The binder covers a patch of strands and loops on a DUF4390 domain-containing protein from Ignavibacteria, where hydrophobic side chains lie among acidic and basic ones. The binder is a nanobody, and residues are numbered sequentially along each chain, not by an antibody scheme. All structures and binding outcomes here are computed, and none comes from an experiment.

Target: MDKNMLAVSIFPVEVNGSIKDPLESARELDIITDKSFYDLVDEFKIKLSVKNNLLRDVKIINDNCRMPVFILEKKIDEYWERVYLSDNFGIPVRSISQTEVVSGGSYDFEINIYSSEILDDDINGYYRLRFNLIDKESSKRLPEKYLYSNVFNIGGGL

Starting nanobody: QVQLVESGGGLVQAGASLRLSCAASGSISDVLIYSIGWYRQAPGKQRELVAAIHIKKRTPNYADSVKGRFTISRDRAKNMVYLQMNSLKPEDTAVYYCNFKIKRGSTTENSWGQGTQVTVSS

The two are predicted to dock like this:
């Protein structure tokens, strides 16, 4: 990581009497889906890339099959509603694996979502994915803004 | 674990209103809450559903005996669930319980509060 990361991204600054995270104006860790639009099918696959431009190593929390655990959220009016939970998310298990994404590195993976398991009678809409990422050194969960993918659409012909 | 604490019960006269509150706390960030509801139990009777929100259906479900008088709602920012009870009748006298139905991984659980007493005098 060059001086842009160090000067901007990792230290809060005070603005108008409040602390502002320097990362607020630029995303230094991104979780990106391969498409912004997915056709509605019985089982759809989403390819993702975690790109770590932070000055620190991070880890992705996986299930027992080395697949990142996730929550699918649907945009409902002004809020995000949880509508799908990957297996083992939120269950403390002794053998949960982790994937390291070093500073400046990236990690590509694919998830499957079964449309029949989405908790909404109308699956069409806008979605985001939430993953469980931690800082390698401290083992603390990353700030909320780094836990989400881009917004994408699932549409069957609306 | 998710903990639920009810409040807002009391003794009121028929025709009055009460608002019950349910505060949720604990490990909420790691679970999926798919149903939020209020149940009640009168002396000598089984616990019965009063009102529920199931996230799949979007619209609340009400017992016939309370339709038009009671309204369930939630404040997602405060992790609060409410039951607005209008036009109360002596038949509404019961202990009222808040309930969350929770998915954790592949398992499901019910979380219940301790209950809050509502007594409606004629």
């Amino acid at each position: 990581m060059d001086k842009n990361m160090l000067a901007v991204s990792i230290f809060p600054v005070e603005v108008n009497g409040s602390i502002k995270d320097p990362l607020e104006s630029a995303r230094e860790l991104d979780i990106i889906t391969d498409k912004s639009f997915y056709d509605l099918v019985d089982e759809f696959k989403i390819k993702l890339s975690v790109k770590n431009n932070l000055l620190r190593d991070v880890k992705i929390i996986n299930d027992n099959c080395r697949m990142p655990v996730f929550i699918l959220e649907k945009k409902i009016d002004e809020y995000w509603e949880r509508v799908y939970l990957s297996d083992n998310f939120g269950i403390p298990v002794r053998s949960i694996s982790q994937t390291e994404v070093v500073s400046g590195g990236s990690y590509d993976f694919e998830i499957n979502i079964y449309s029949s398991e989405i908790l909404d009678d109308d699956i069409n809409g806008y979605y985001r994915l939430r993953f469980n990422l931690i800082d390698k050194e401290s083992s603390k969960r990353l700030p909320e803004k780094y836990l989400y993918s881009n917004v994408f659409n699932i549409g069957g012909g609306l | 674990q998710v903990q639920l604490v009810e409040s807002g019960g009391g003794l009121v006269q028929a025709g009055a209103s009460l608002r019950l509150s349910c505060a949720a706390s604990g490990s909420i960030s790691d679970v999926l809450i798919y149903s939020i509801g209020w149940y009640r139990q009168a002396p000598g009777k089984q616990r019965e559903l009063v009102a529920a929100i199931h996230i799949k259906k979007r619209t609340p479900n009400y017992a016939d005996s309370v339709k038009g008088r009671f309204t369930i709602s939630r404040d997602r920012a405060k992790n609060m669930v409410y039951l607005q009870m209008n036009s109360l009748k002596p038949e509404d006298t019961a202990v009222y319980y808040c309930n969350f139905k929770i998915k954790r991984g592949s398992t499901t659980e019910n979380s219940w509060g301790q209950g809050t007493q509502v007594t409606v005098s004629s």

In the starting model, Leu32 of the binder's CDR1 nestles among target Arg82, Val83, Tyr84, Leu85 and Leu119, while the nearby binder backbone hydrogen-bonds to Arg82. In CDR2, Lys56 and Arg58 form salt bridges with target Asp121 and Asp120, respectively. Framework Arg74 and Arg76 both pair with target Glu81.

## Candidate 1

With K56N and R58F in CDR2, the candidate underperforms the starting design in silico. No reliable pose emerges. The edits remove both positive charges facing target Asp120 and Asp121, so lost charge pairing is a likely cause, though their effects cannot be separated.

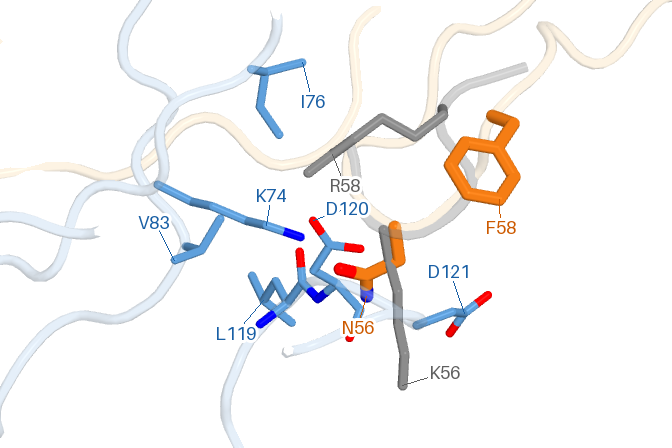
K56N and R58F overlaid on the earlier pose, with old side chains gray, new ones orange and target residues, including Asp120 and Asp121, blue. Each close-up shows one of several predicted models, with close polar atoms joined by dashes; the description keeps to bonds found in a majority of the models.

## Candidate 2

Y34E in CDR1 and S106R in CDR3 make the modelled interaction much weaker. Binder Tyr34 originally grazes target Leu119, and binder Ser106 has no stable partner. The candidate cannot be placed with confidence, so a penalty for putting a carboxylate beside that leucine is only a possibility.

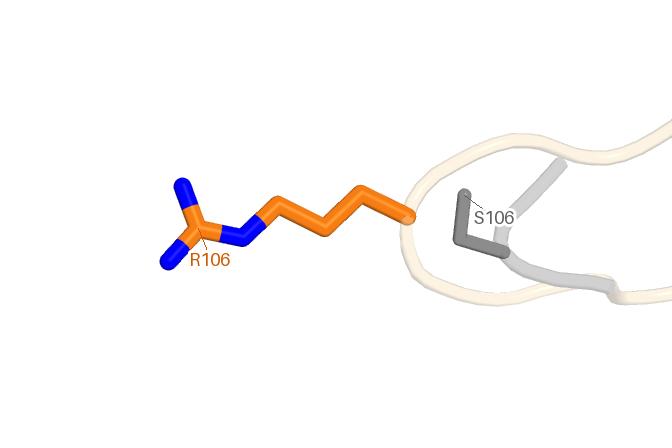
S106R overlaid on the earlier pose, with no target residue near enough to draw.

## Candidate 3

Carrying I28T and R58I, the nanobody is predicted to bind more weakly. Its position on the target is uncertain. Before the edits, binder Ile28 only brushes target Arg82, whereas binder Arg58 lies against target Ile76 and pairs with Asp120. Isoleucine cannot supply that salt bridge, which may explain the decline.

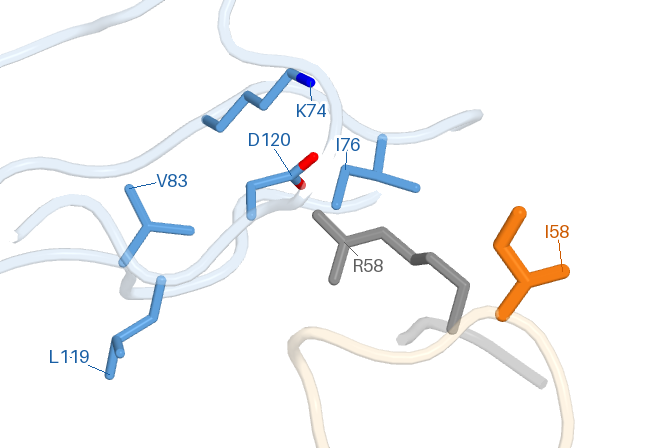
R58I with target Lys74, Ile76, Val83, Leu119 and Asp120.

## Candidate 4

The CDR1 pair D30I and L32Y underperforms by a wide margin in silico. No dependable pose results. Isoleucine cannot keep the salt bridge from binder Asp30 to target Arg141, and tyrosine may be too bulky for the space that binder Leu32 fills around target Leu85 and Leu119.

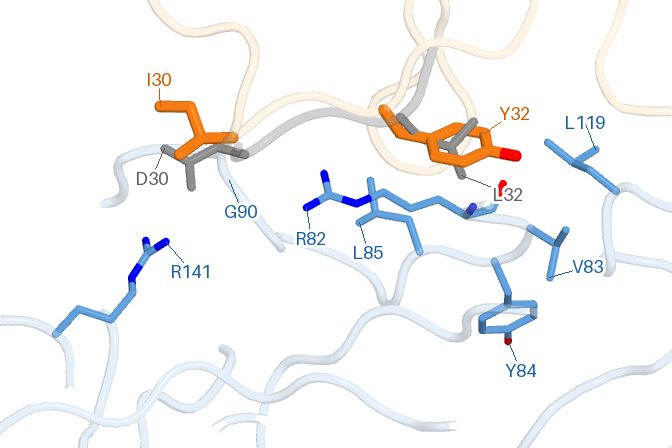
L32Y and D30I overlaid on the earlier pose, near target Arg82, Leu85, Leu119 and Arg141.

## Candidate 5

D30Q and L32D also leave the modelled interaction far weaker. The binding geometry is unresolved. Glutamine removes the charge facing target Arg141, while aspartate brings a charge to the largely hydrophobic site of binder Leu32, where shedding water would probably be costly.

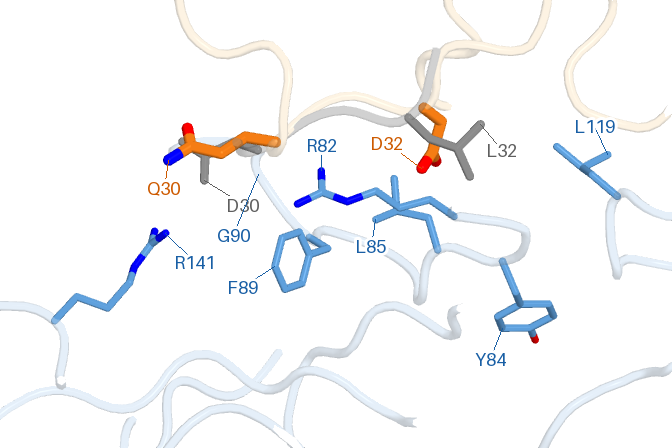
L32D and D30Q overlaid on the earlier pose, near target Tyr84, Leu85, Leu119 and Arg141.

## Candidate 6

With S29E alone, the nanobody is predicted to bind more tightly, and it becomes the best design so far. Binder Glu29 keeps the backbone hydrogen bond to target Arg82 and reaches target Arg141 to form a salt bridge. This gain appears to outweigh a close approach to the like-charged target Glu144 and the loss of the bridge from binder Lys56 to target Asp121.

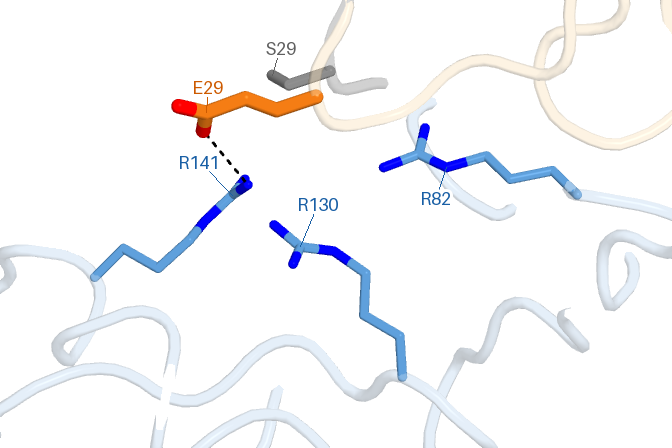
S29E with target Arg82, Arg130 and Arg141.

## Candidate 7

Adding D30F and K56R makes the modelled interaction much weaker than with S29E alone. Binder Phe30 still touches target Phe89 but gives up Gly90 and the salt bridge to Arg141. Binder Arg56 gains a salt bridge to target Asp121 and a hydrogen bond to the backbone of Ile118. The losses cast suspicion on Phe30, although neither edit is tested alone.

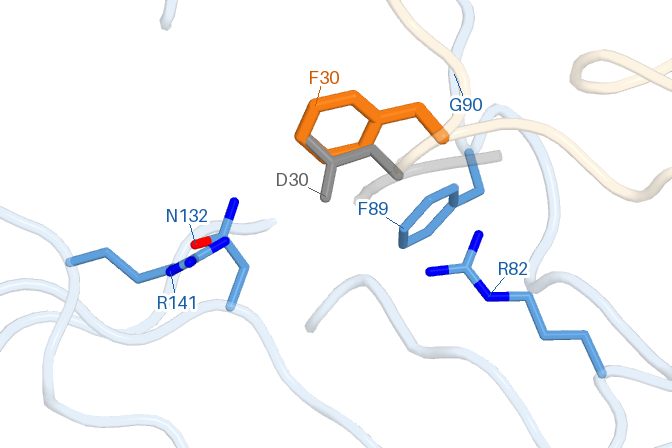
D30F with target Arg82, Phe89, Gly90 and Arg141.

## Candidate 8

Combining L32Y with I55F gives a candidate that badly underperforms in silico. Binder Leu32 previously sits in its hydrophobic site and Ile55 rests against target Glu81, but the new contacts cannot be assigned reliably. A second large decline with Tyr32 suggests that the ring fits poorly, though Phe55 may contribute.

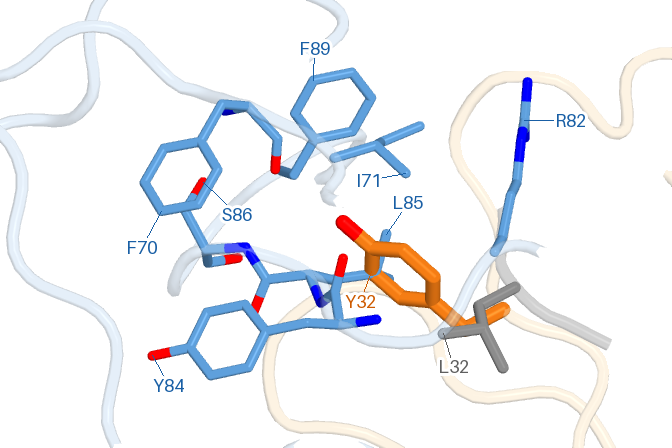
L32Y overlaid on the earlier pose, near target Ile71, Arg82, Tyr84 and Leu85.

## Candidate 9

D30S and K57R leave predicted binding essentially unchanged and are not kept. Both positions trade salt bridges, to target Arg141 and Asp121 respectively, for glancing contacts. Elsewhere, binder Lys103 pairs with target Glu117 and binder Tyr34 settles against target Leu119. Either such gains compensate or the two lost bridges matter little.

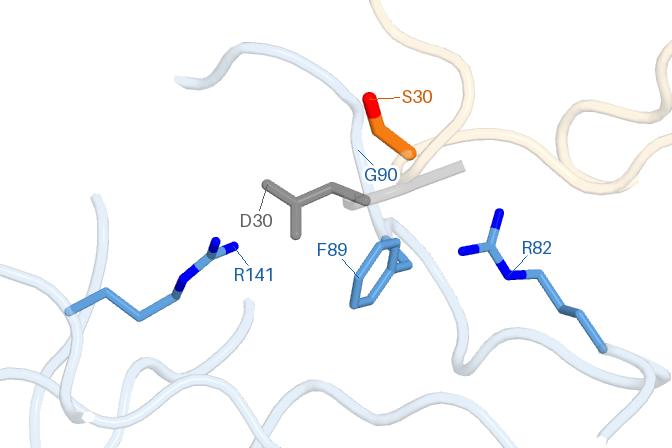
D30S with target Arg82, Phe89, Gly90 and Arg141.

## Candidate 10

The candidate with D30Y and I55L outperforms the best design so far in silico, and both edits are carried forward. Binder Tyr30 stays against target Gly90 and replaces the salt bridge to Arg141 with a hydrogen bond, which a phenylalanine side chain could not offer. Binder residue 55 moves its contact from target Glu81 to Leu119, a more natural partner for a hydrocarbon side chain. Binder Tyr34 also meets that leucine, and Lys56 regains its bridge to target Asp121. Either edit could drive the gain.

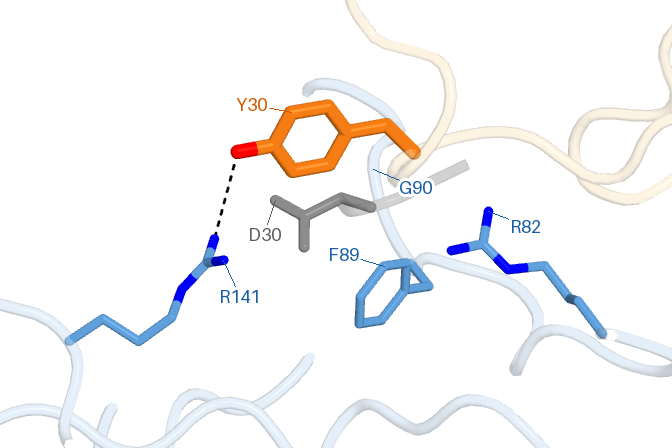
D30Y with target Arg82, Phe89, Gly90 and Arg141.

## Candidate 11

With I28F and Y34L in CDR1, the modelled interaction gets stronger, making this the best design so far. The pose shifts, yet binder residue 28 keeps its backbone hydrogen bond to target Arg82, and residue 34 still leans on target Leu119. These contacts do not explain the improvement.

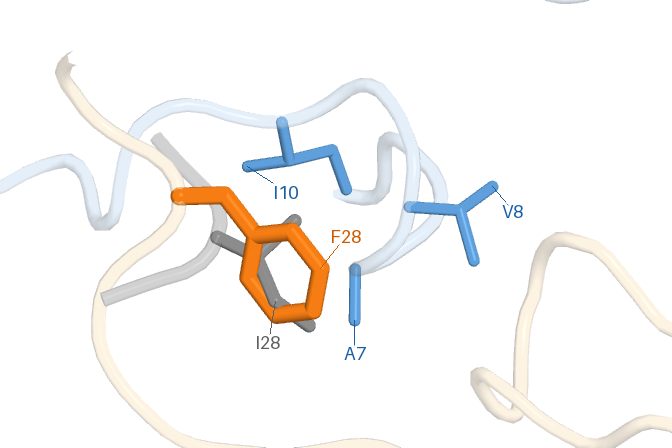
I28F with the old binder overlaid on the new pose, near target Ala7, Val8 and Ile10.

## Candidate 12

V31Y and P60T weaken predicted binding. Binder residue 31 retains its backbone hydrogen bond to target Arg82, and residue 60 has no lasting contact before or after. As the nanobody shifts, its Leu32 and Leu55 both lose hold of target Leu119, and its Lys56 no longer rests against target Asp121. The cost may therefore be indirect.

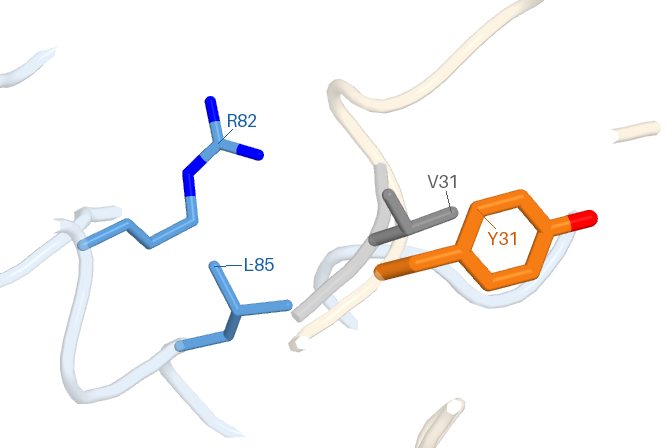
V31Y with target Arg82 and Leu85.

## Candidate 13

Together, G26K and P60T underperform in silico. Neither binder position engages the target consistently, but the pose moves and binder Lys56 again loses packing against target Asp121. P60T is shared with the previous candidate, so the proline may help to shape CDR2, though no candidate isolates it.

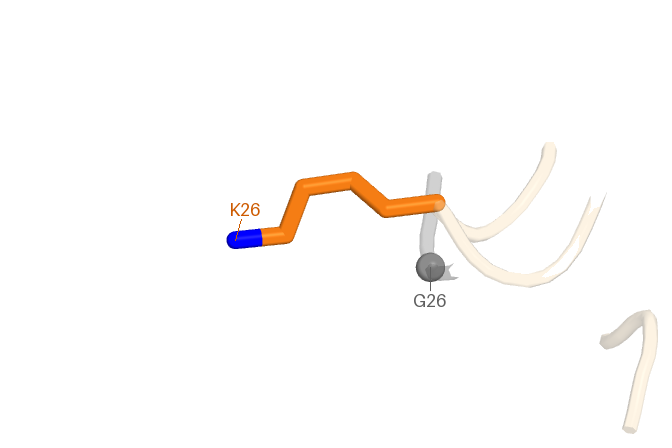
G26K, with no target residue near enough to draw.

## Candidate 14

After I33L and R58G, the nanobody is predicted to bind more weakly. Binder residue 33 only skims target Leu119 in either form. Glycine gives up binder Arg58's salt bridges to target Glu81 and Asp120 and its hydrogen bond to the Leu119 backbone, and the pose shifts. Losing this network is the likelier cause, consistent with the earlier replacements of Arg58.

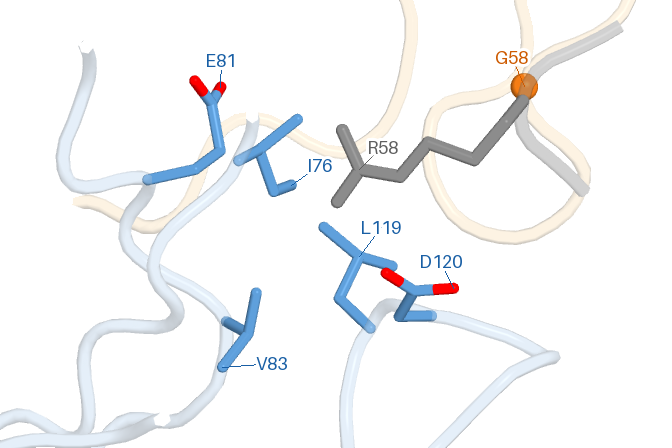
R58G with target Ile76, Glu81, Leu119 and Asp120.

## Candidate 15

The modelled interaction becomes far weaker with L32V and G105D. In a shifted pose, the shorter binder Val32 reaches target Arg82 and Leu85 but no longer Val83 or Leu119. Binder residue 105 exchanges a faint contact with target Ile91 for others that include the acidic Asp87. An underfilled hydrophobic site is a plausible cause, perhaps compounded by charge repulsion.

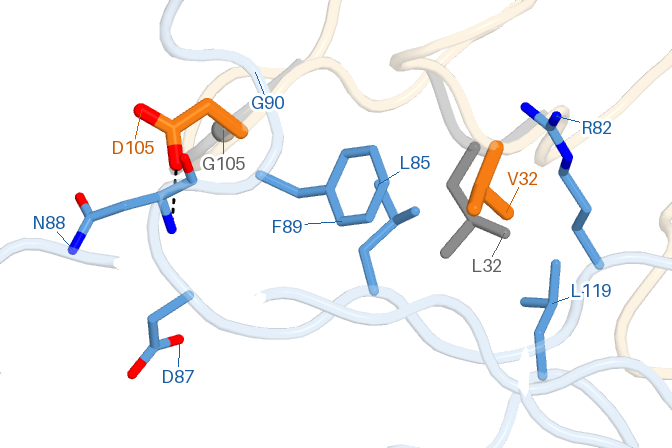
L32V and G105D with target Arg82, Leu85, Asp87, Phe89 and Leu119.

## Candidate 16

E29M with L34W underperforms the best design so far in silico. The pose shifts, and binder Met29 loses both the salt bridge to target Arg141 and the backbone hydrogen bond to Arg82. Binder Trp34 maintains contact with target Leu119. Given the gain from S29E alone, losing the glutamate probably matters, although the bulk of tryptophan may also play a part.

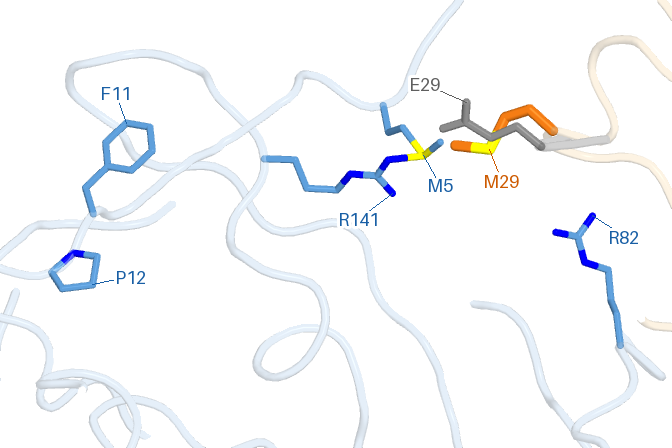
E29M with target Phe11, Pro12, Arg82 and Arg141.

## The resulting design

Candidate 11 is the best overall, carrying I28F, S29E, D30Y, Y34L and I55L. It is predicted to bind much more tightly than the starting nanobody, with moderate confidence in the modelled interface.

Final sequence: QVQLVESGGGLVQAGASLRLSCAASGSFEYVLILSIGWYRQAPGKQRELVAAIHLKKRTPNYADSVKGRFTISRDRAKNMVYLQMNSLKPEDTAVYYCNFKIKRGSTTENSWGQGTQVTVSS

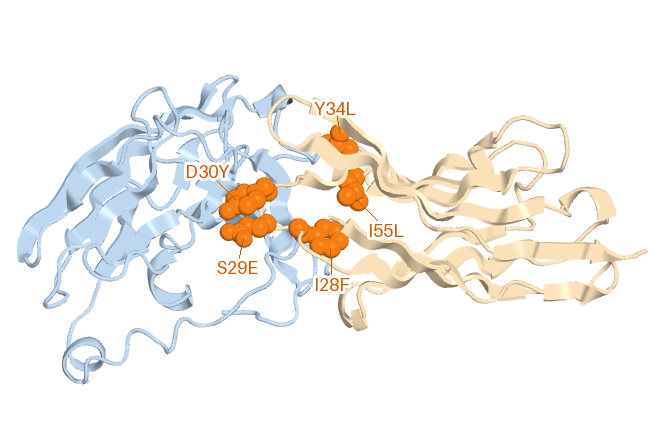
The whole final complex, with the target pale blue, the binder pale orange and side chains that differ from the start shown as orange spheres.

The predictions favor a binder with an aliphatic center. Binder Leu32 lies against target Arg82, Val83, Leu85 and Leu119, and binder Leu34 and Leu55 join it around Leu119. Beside them, the CDR1 backbone at positions 28, 29 and 31 hydrogen-bonds to target Arg82. Glutamate at binder position 29, paired with target Arg141, is the one choice supported by a single edit. Binder Tyr30, which ends up against target Phe89 and Gly90, is favored only as part of a pair, as are Phe28, Leu34 and Leu55.

Along the target's acidic edge, the models favor positive side chains. Binder Lys56 pairs with target Asp121, and binder Arg58 with target Glu81 and Asp120. Framework Arg74 and Arg76 also engage Glu81, although no edit tests them.

The evidence on what to avoid comes from paired edits and is less direct. The predictions disfavor aromatic, acidic or shorter replacements for binder Leu32, uncharged replacements for Glu29 or Arg58, an acid at position 34 and possibly the loss of Pro60.